# Substitutions in a minibinder against minor tail protein

The target was minor tail protein, or possibly one domain of it.

Target sequence: MSTTVIRAIGELTPPPPEPVAVQIVEVHASRIELRAGDQTISVATLFSRGPSWVVDPSIPGVPPCPAFLVTNRSEAIDALTQVGHIYVAAKTGEIK

Starting minibinder: MEEIKKFLEELSKKGEARAVLLTREKDSVQLIVFFKKDGKLTWKQFLLDSPDKKKLFKKLRDLAIKIFGEKIGDITFFFNDNQ

Predicted complex (target, then binder):
């Protein structure tokens, strides 16, 4: 028995790619940003007077991607969360 | 639909798919697939029209789940029917 159980199963995946941390920031009522530190990665903007939002899933290092509509703020946040997963994977070199 | 099915199956076979974004819009059903190509992340868009976009959306969703279901934890999905 080893006190280094984590090390003993060390062929496991590396720890979550920690250097690339993202966050969802509600800049104001009509704009939500996916950020890495101070850099804005992707954006969701209120469409007209709502309730729909336009989500721009473009991220650095990937060709500009078409935007899409979602029905409400919660869905916009969910969409940006998924874009964040894509971004983190791209930055950690796990794209392979 | 057959073209899309073949594309998704090929990505699944090679383990190259990374995200599937599917939305039902006013005038179309939009499918965007993020995938690995030549070691870099890219995407391909399919804009589809149908007399019954809700049915088309469900068909595409079910197809993506069928093709990638065993790898659902490895691929990011976003399905939004915008009802």
């Amino acid at each position: 028995m080893s006190t280094t159980v984590i090390r003993a199963i060390g062929e496991l995946t590396p720890p979550p790619p920690e250097p690339v941390a993202v966050q969802i920031v509600e800049v104001h009522a009509s704009r939500i940003e996916l950020r890495a530190g101070d850099q804005t990665i992707s954006v969701a903007t209120l469409f007209s007077r709502g309730p729909s939002w336009v989500v721009d899933p473009s991220i650095p290092g990937v060709p500009p991607c078409p935007a899409f509509l979602v029905t409400n703020r919660s869905e916009a946040i969910d969409a940006l969360t998924q874009v964040g997963h894509i971004y983190v994977a791209a930055k950690t070199g796990e794209i392979k | 639909m057959e073209e899309i099915k073949k594309f998704l199956e090929e990505l699944s076979k090679k383990g190259e798919a990374r995200a599937v974004l599917l939305t039902r819009e006013k005038d179309s059903v939009q499918l965007i697939v993020f995938f690995k190509k030549d070691g870099k992340l890219t995407w391909k868009q399919f804009l589809l029209d149908s007399p019954d976009k809700k049915k088309l959306f469900k068909k595409l969703r079910d197809l993506a789940i069928k093709i990638f279901g065993e790898k659902i934890g490895d691929i990011t999905f976003f399905f939004n029917d915008n009802q």

Every structure and effect described here is a prediction, and none rests on a binding measurement.

## Step 1: I32Q+K36M

I32Q+K36M was predicted to be deleterious relative to the starting design, the initial reference. On binder strand 2, Q32 kept the contact of I32 with target C65 and added a hydrogen bond to the target P66 backbone. M36 removed a like-charge pairing with target K96 but found no stable partner. Binder N80 traded its hydrogen bond with target E75 for one with the target L69 backbone. Burying a polar amide may have cost more than the new bonds returned.

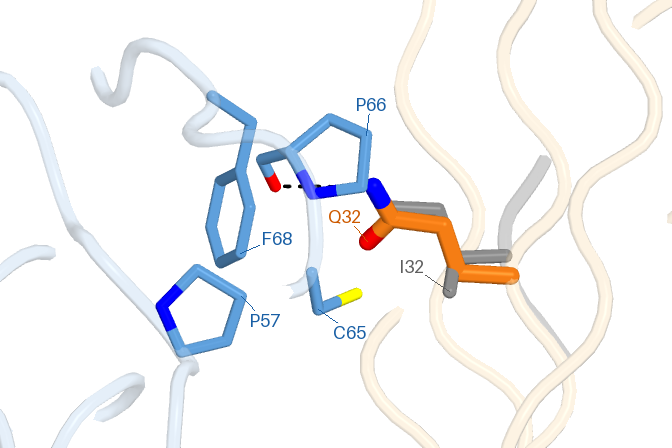
I32Q near target P57, C65, P66 and F68, with the old side chain gray, the new one orange and target residues blue. Only one of the repeated predictions is pictured each time, with dashes for its possible hydrogen bonds; the text goes by what most predictions agree on, which may be fewer bonds.

## Step 2: S12K+E25F

S12K+E25F was predicted to be strongly deleterious, and the complex could not be modelled reliably. Binder S12, in helix 1, had no lasting target contact. E25, on strand 1, had hydrogen-bonded to the target L69 backbone, which a phenylalanine side chain cannot do. Whether that loss caused the result remained unclear.

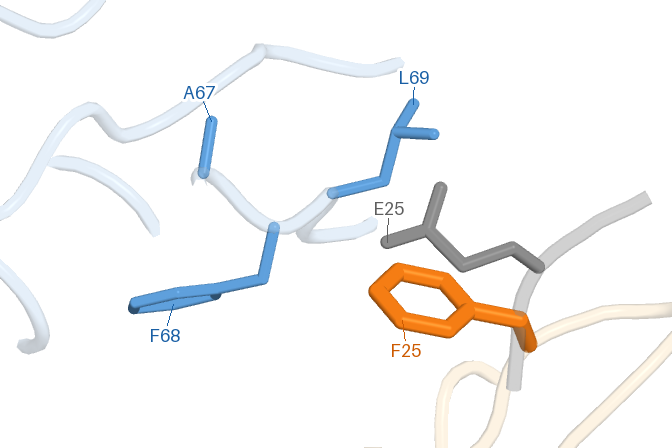
E25F beside target A67, F68 and L69.

## Step 3: F34R+W43F

The prediction for F34R+W43F was strongly deleterious, with no dependable binding mode. Binder F34, on strand 2, had rested against target C65 and I86. W43, on strand 3, had covered the target loop from P63 to P66 and hydrogen-bonded to the P63 backbone. Placing arginine's charge on that nonpolar surface was a plausible cause, though the substitutions were not separated.

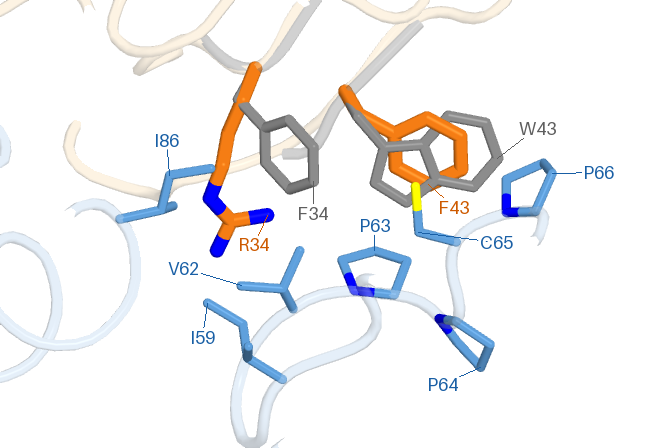
F34R+W43F overlaid on the earlier pose, near target V62 through P66 and I86.

## Step 4: E25L+K36F

E25L+K36F was also predicted to be strongly deleterious, leaving the binder's placement uncertain. Leucine gave up the hydrogen bond from binder E25 to the target L69 backbone, while phenylalanine removed the charge of binder K36 near target K96. Any relief of repulsion was apparently insufficient.

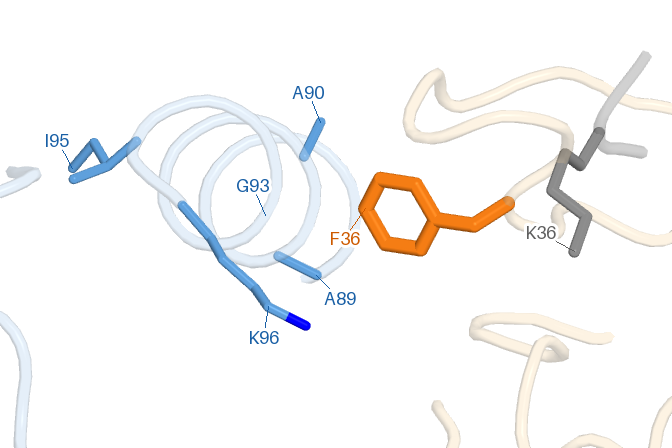
K36F near target A89, A90, I95 and K96.

## Step 5: L41K+F78Y

For L41K+F78Y, the predicted effect was strongly deleterious, and no credible complex emerged. Binder L41, on strand 3, had touched target V62 and A90. Binder F78, on strand 4, had nestled among target F68, V70, D78, A79 and Q82. Both substitutions brought polar groups into largely nonpolar packing, where shedding water may have been costly.

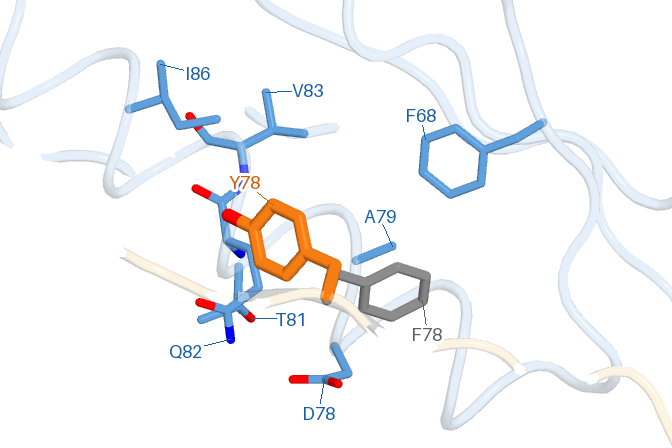
F78Y overlaid on the earlier pose, among target F68, D78, A79 and Q82.

## Step 6: L21F+E25F

L21F+E25F was predicted to be strongly beneficial and became the reference. On binder strand 1, L21 had contacted only target F68, whereas F21 also reached Q82, V83 and I86 on the target helix. F25 exchanged the hydrogen bond to the target L69 backbone for packing against target S52 and L69. Binder T76 gained a hydrogen bond to target Q82 and contact with I86.

The larger ring at binder position 21 probably filled space between the target's strand and helix. Since E25F had also appeared in step 2, its value seemed to depend on the accompanying substitution.

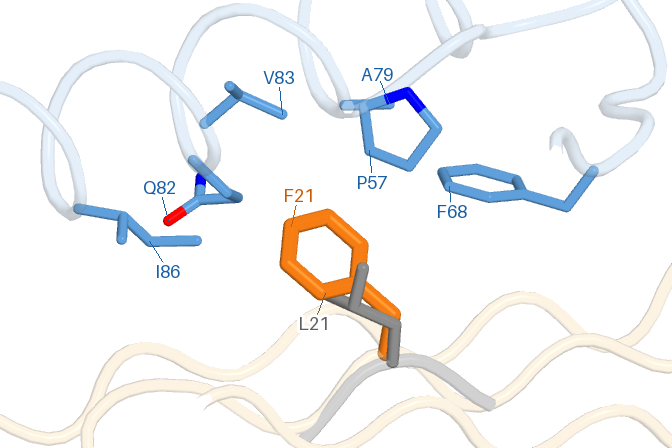
L21F among target F68, Q82, V83 and I86.

## Step 7: I32V+F78Y

Against the new reference, I32V+F78Y was predicted to be strongly deleterious. The shorter binder V32 only grazed target C65. Binder Y78 hydrogen-bonded to the target E75 backbone but lost the contact F78 had made with target V70. Binder Q30 also lost a hydrogen bond to the target A67 backbone. As in step 5, tyrosine may have fitted poorly, although looser packing at binder position 32 could have contributed.

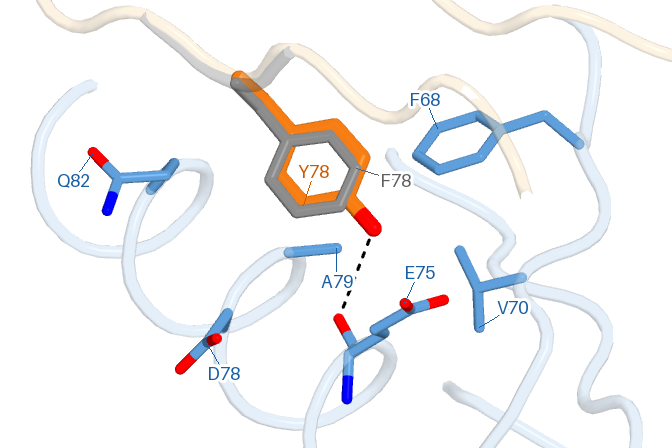
F78Y among target F68, V70, E75, D78, A79 and Q82.

## Step 8: F25E+F34I

F25E+F34I was predicted to be deleterious. Binder E25 recovered its hydrogen bond to the target L69 backbone at the expense of the ring's packing with S52 and L69. Binder I34 lost target C65 and only brushed I86. New contacts from binder R18 and L41 to target I95, and from I32 to target P66, did not compensate, suggesting that one or both rings mattered more.

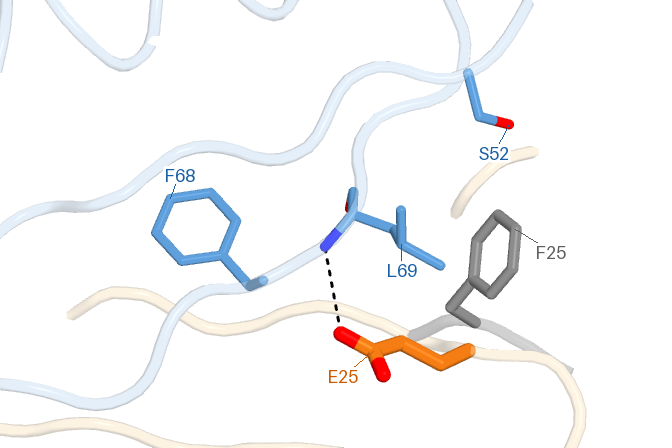
F25E beside target S52, F68 and L69.

## Step 9: N80P+Q83E

A deleterious effect was predicted for N80P+Q83E. On binder strand 4, P80 still touched target E75 but could not donate the hydrogen bond that N80 had. At the binder's C-terminus, E83 lost the faint contact of Q83 with target T71. Binder F25 also came away from target S52 and L69, so proline, a poor fit for most strands, may have disturbed the neighbouring packing.

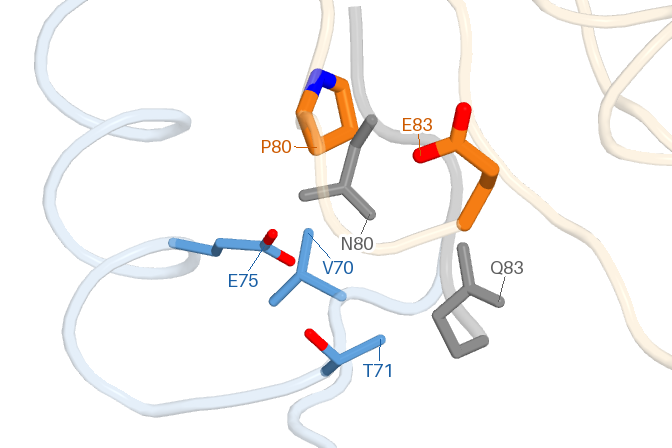
N80P+Q83E near target V70, T71 and E75.

## Step 10: T42Y+N80I

T42Y+N80I was predicted to be strongly deleterious. On binder strand 3, T42 had skimmed target V62 and P63, and Y42 skimmed only V62. Binder I80 lay against target E75 without a hydrogen bond, while binder T76 lost its bond to target Q82 and its contact with I86. Together with step 9, this suggested that the target carboxylate favored a hydrogen-bond donor over a nonpolar neighbour.

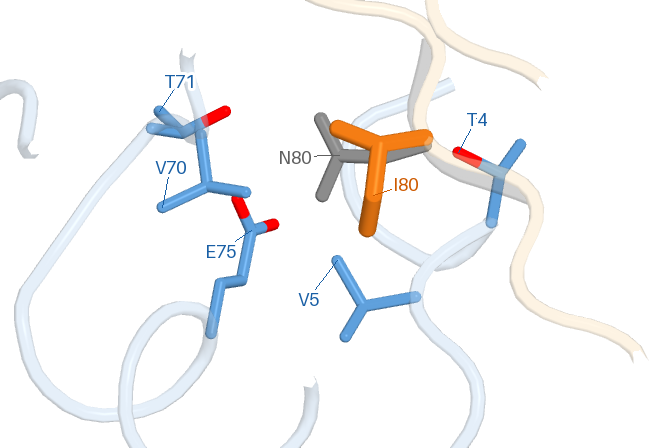
N80I near target V70, T71 and E75.

## Step 11: S12K+L56A

S12K+L56A was predicted to be beneficial, and this variant replaced the reference. The positions lay in binder helices 1 and 2, and neither held a stable target contact before or after. Binder F25 gained target V70, while binder N82 lost V70 and a hydrogen bond to the target T71 backbone. These shifts did not clearly explain the gain, which might have arisen indirectly through the binder's fold.

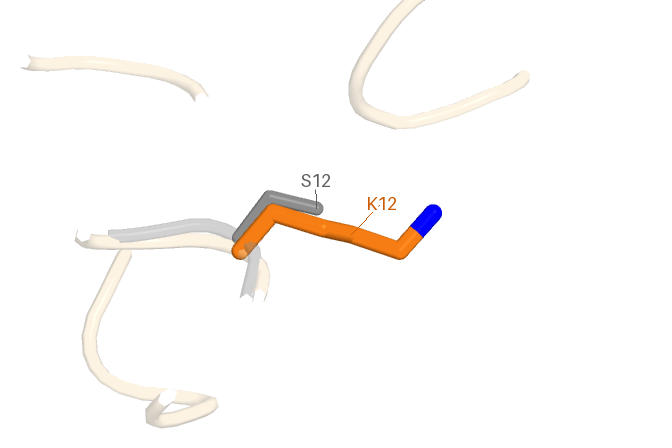
S12K, with no target residue near enough to be drawn.

## Step 12: W43V+N82S

W43V+N82S was predicted to be neutral, so the reference was kept. Binder V43 lacked tryptophan's hydrogen bond to the target P63 backbone and lay against target V62, P63 and C65 instead of P64, C65 and P66. Binder S82, on strand 4, lost the hydrogen bond to target T71 and made only glancing contacts. Binder I32 gained target F68, while F34 lost C65. Both hydrogen bonds appeared dispensable here, perhaps because nonpolar packing rearranged.

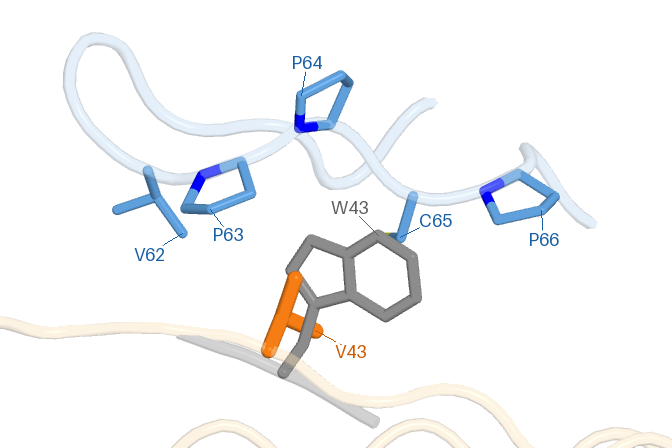
W43V along target V62, P63, P64, C65 and P66.

## Step 13: F21V+L41P

With F21V+L41P, the prediction was strongly deleterious and gave no trustworthy pose. Valine was probably too short to span target F68, Q82, V83 and I86 as binder F21 had. Proline replaced binder L41, which had met target V62 and I86, and removed a backbone donor from strand 3. Either could have been responsible.

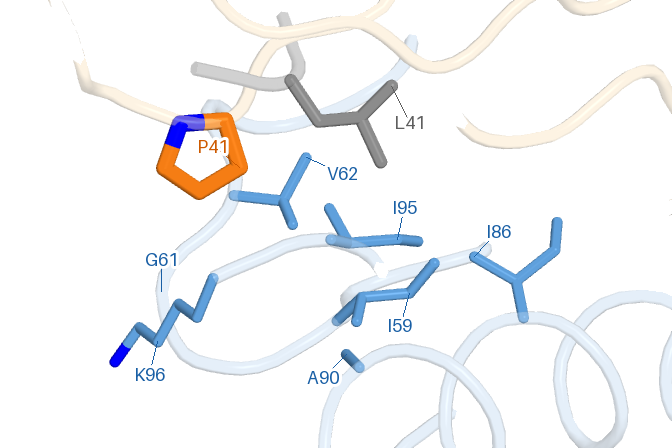
L41P near target V62, I86 and A90.

## Step 14: F25T+F34A

F25T+F34A was predicted to be strongly deleterious, and the binder could not be placed with confidence. Binder F25 had covered target S52, L69 and V70, and binder F34 had bridged target C65 and I86. The much smaller replacements likely left these surfaces poorly covered, consistent with step 8.

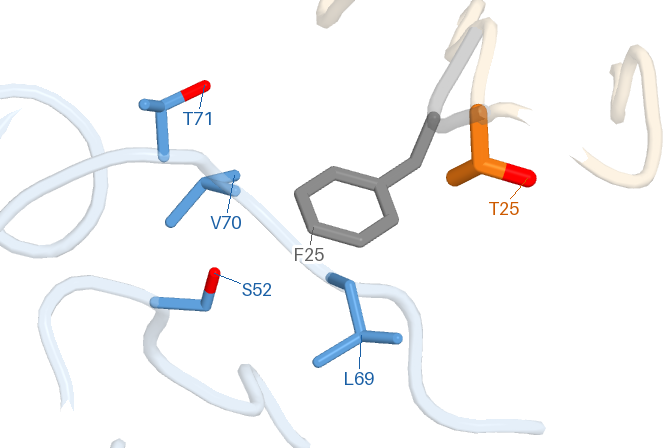
F25T overlaid on the earlier pose, near target S52, L69, V70 and T71.

## Step 15: T42Y+F77Y

The pair T42Y+F77Y was predicted to be deleterious. Binder Y42 lost threonine's marginal contacts with target V62 and P63, while Y77, on strand 4, stayed at the fringe of target Q82 as F77 had. Binder Q30 lost its hydrogen bond to the target A67 backbone. Neither tyrosine added packing, but the contacts explained little beyond that.

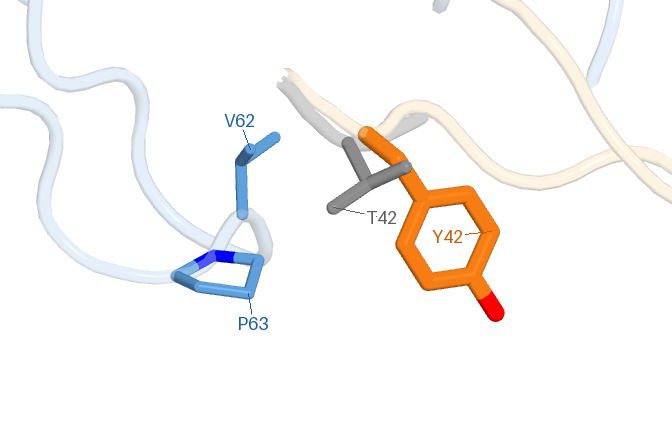
T42Y near target V62 and P63.

## Step 16: F21Y+F77V

F21Y+F77V was predicted to be strongly deleterious, and the binder adopted a different pose. Binder Y21 kept target F68 but left Q82, V83 and I86 for P57, C65 and P66, hydrogen-bonding to the P66 backbone. Binder V77 lost the light touch on target Q82. The hydroxyl may not have suited the site F21 had occupied, though valine could also have altered the binder's own packing.

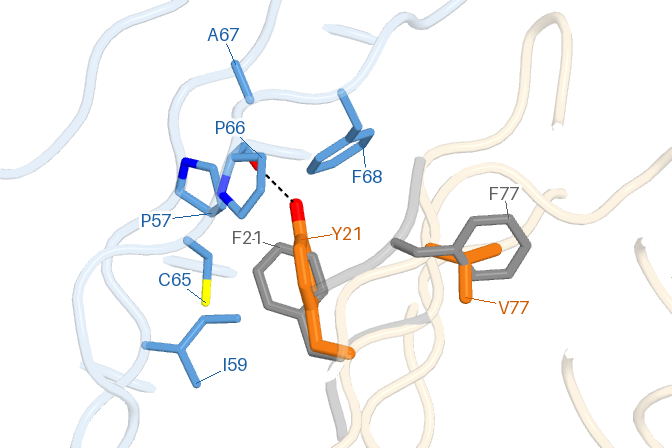
F21Y+F77V near target P57, C65, P66 and F68, with the old binder overlaid on the new pose.

## Step 17: F25S+L41R

A strongly deleterious effect was predicted for F25S+L41R. Binder S25 kept none of the ring's contacts with target S52, L69 and V70. Binder R41 touched target A90 in place of V62 and I86, and binder N82 lost its hydrogen bond to target T71. Polar replacements had stripped nonpolar packing from both ends of the interface, which probably accounted for the decline.

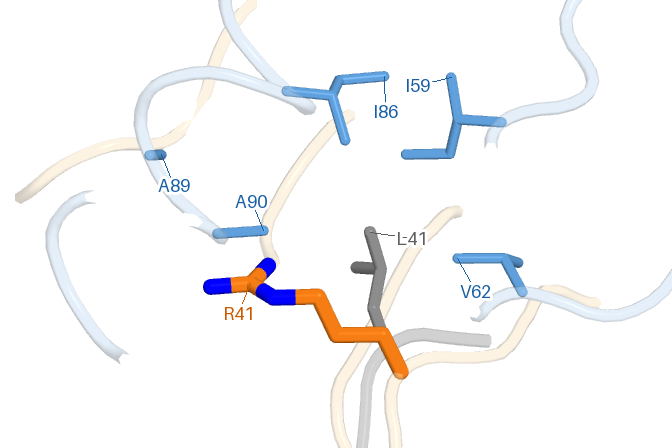
L41R near target V62, I86, A89 and A90.

## Step 18: F21V+F77W

F21V+F77W was predicted to be strongly deleterious, with no well-defined complex. As in step 13, valine removed the binder ring that had linked target F68 to Q82, V83 and I86. Binder F77 had only a slight contact with target Q82, and the bulkier tryptophan offered no rescue. The repeated result pointed toward F21V, although it was never tested alone.

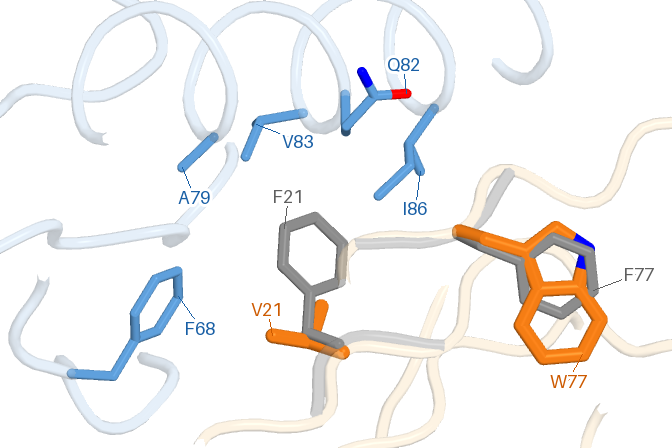
F21V+F77W overlaid on the earlier pose, near target F68, Q82, V83 and I86.

## The resulting design

The best design was the reference from step 11, carrying S12K+L21F+E25F+L56A. It was predicted to be far better than the start, and its interface was modelled with confidence.

Final sequence: MEEIKKFLEELKKKGEARAVFLTRFKDSVQLIVFFKKDGKLTWKQFLLDSPDKKKAFKKLRDLAIKIFGEKIGDITFFFNDNQ

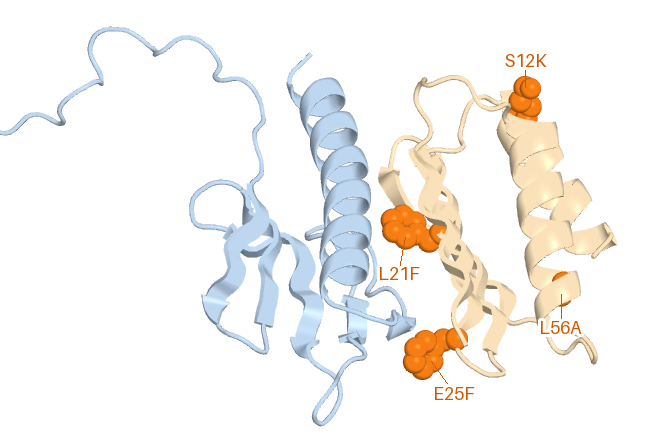
The final complex, with the target pale blue, the binder pale orange and side chains differing from the start shown as orange spheres.

## What the target favored

The predictions favored a binder sheet presenting nonpolar, often aromatic side chains. At the centre, binder F21 joined target F68 to the helix face of Q82, V83 and I86, while binder F78 sat among target F68, V70, D78, A79 and Q82. Binder F25, in the presence of F21, covered target S52, L69 and V70. Binder I32, F34 and L41 supplied hydrophobic bulk against target C65, I86 and V62. Along the target's proline-rich loop, binder position 43 accepted tryptophan or, alongside N82S, valine.

Hydrogen bonds complemented this packing, from binder N80 to target E75, binder T76 to target Q82, and binder Q30 to the target A67 backbone. A donor such as asparagine appeared preferable at binder position 80.

The predictions disfavored variants that shrank binder F21, F25 or F34, put tyrosine at 21, 42 or 78, placed charge at 34 or 41, or introduced proline into the strands. Because substitutions came in pairs, these preferences remained inferences. Overall, the models favored keeping close nonpolar packing over trading it for an extra hydrogen bond.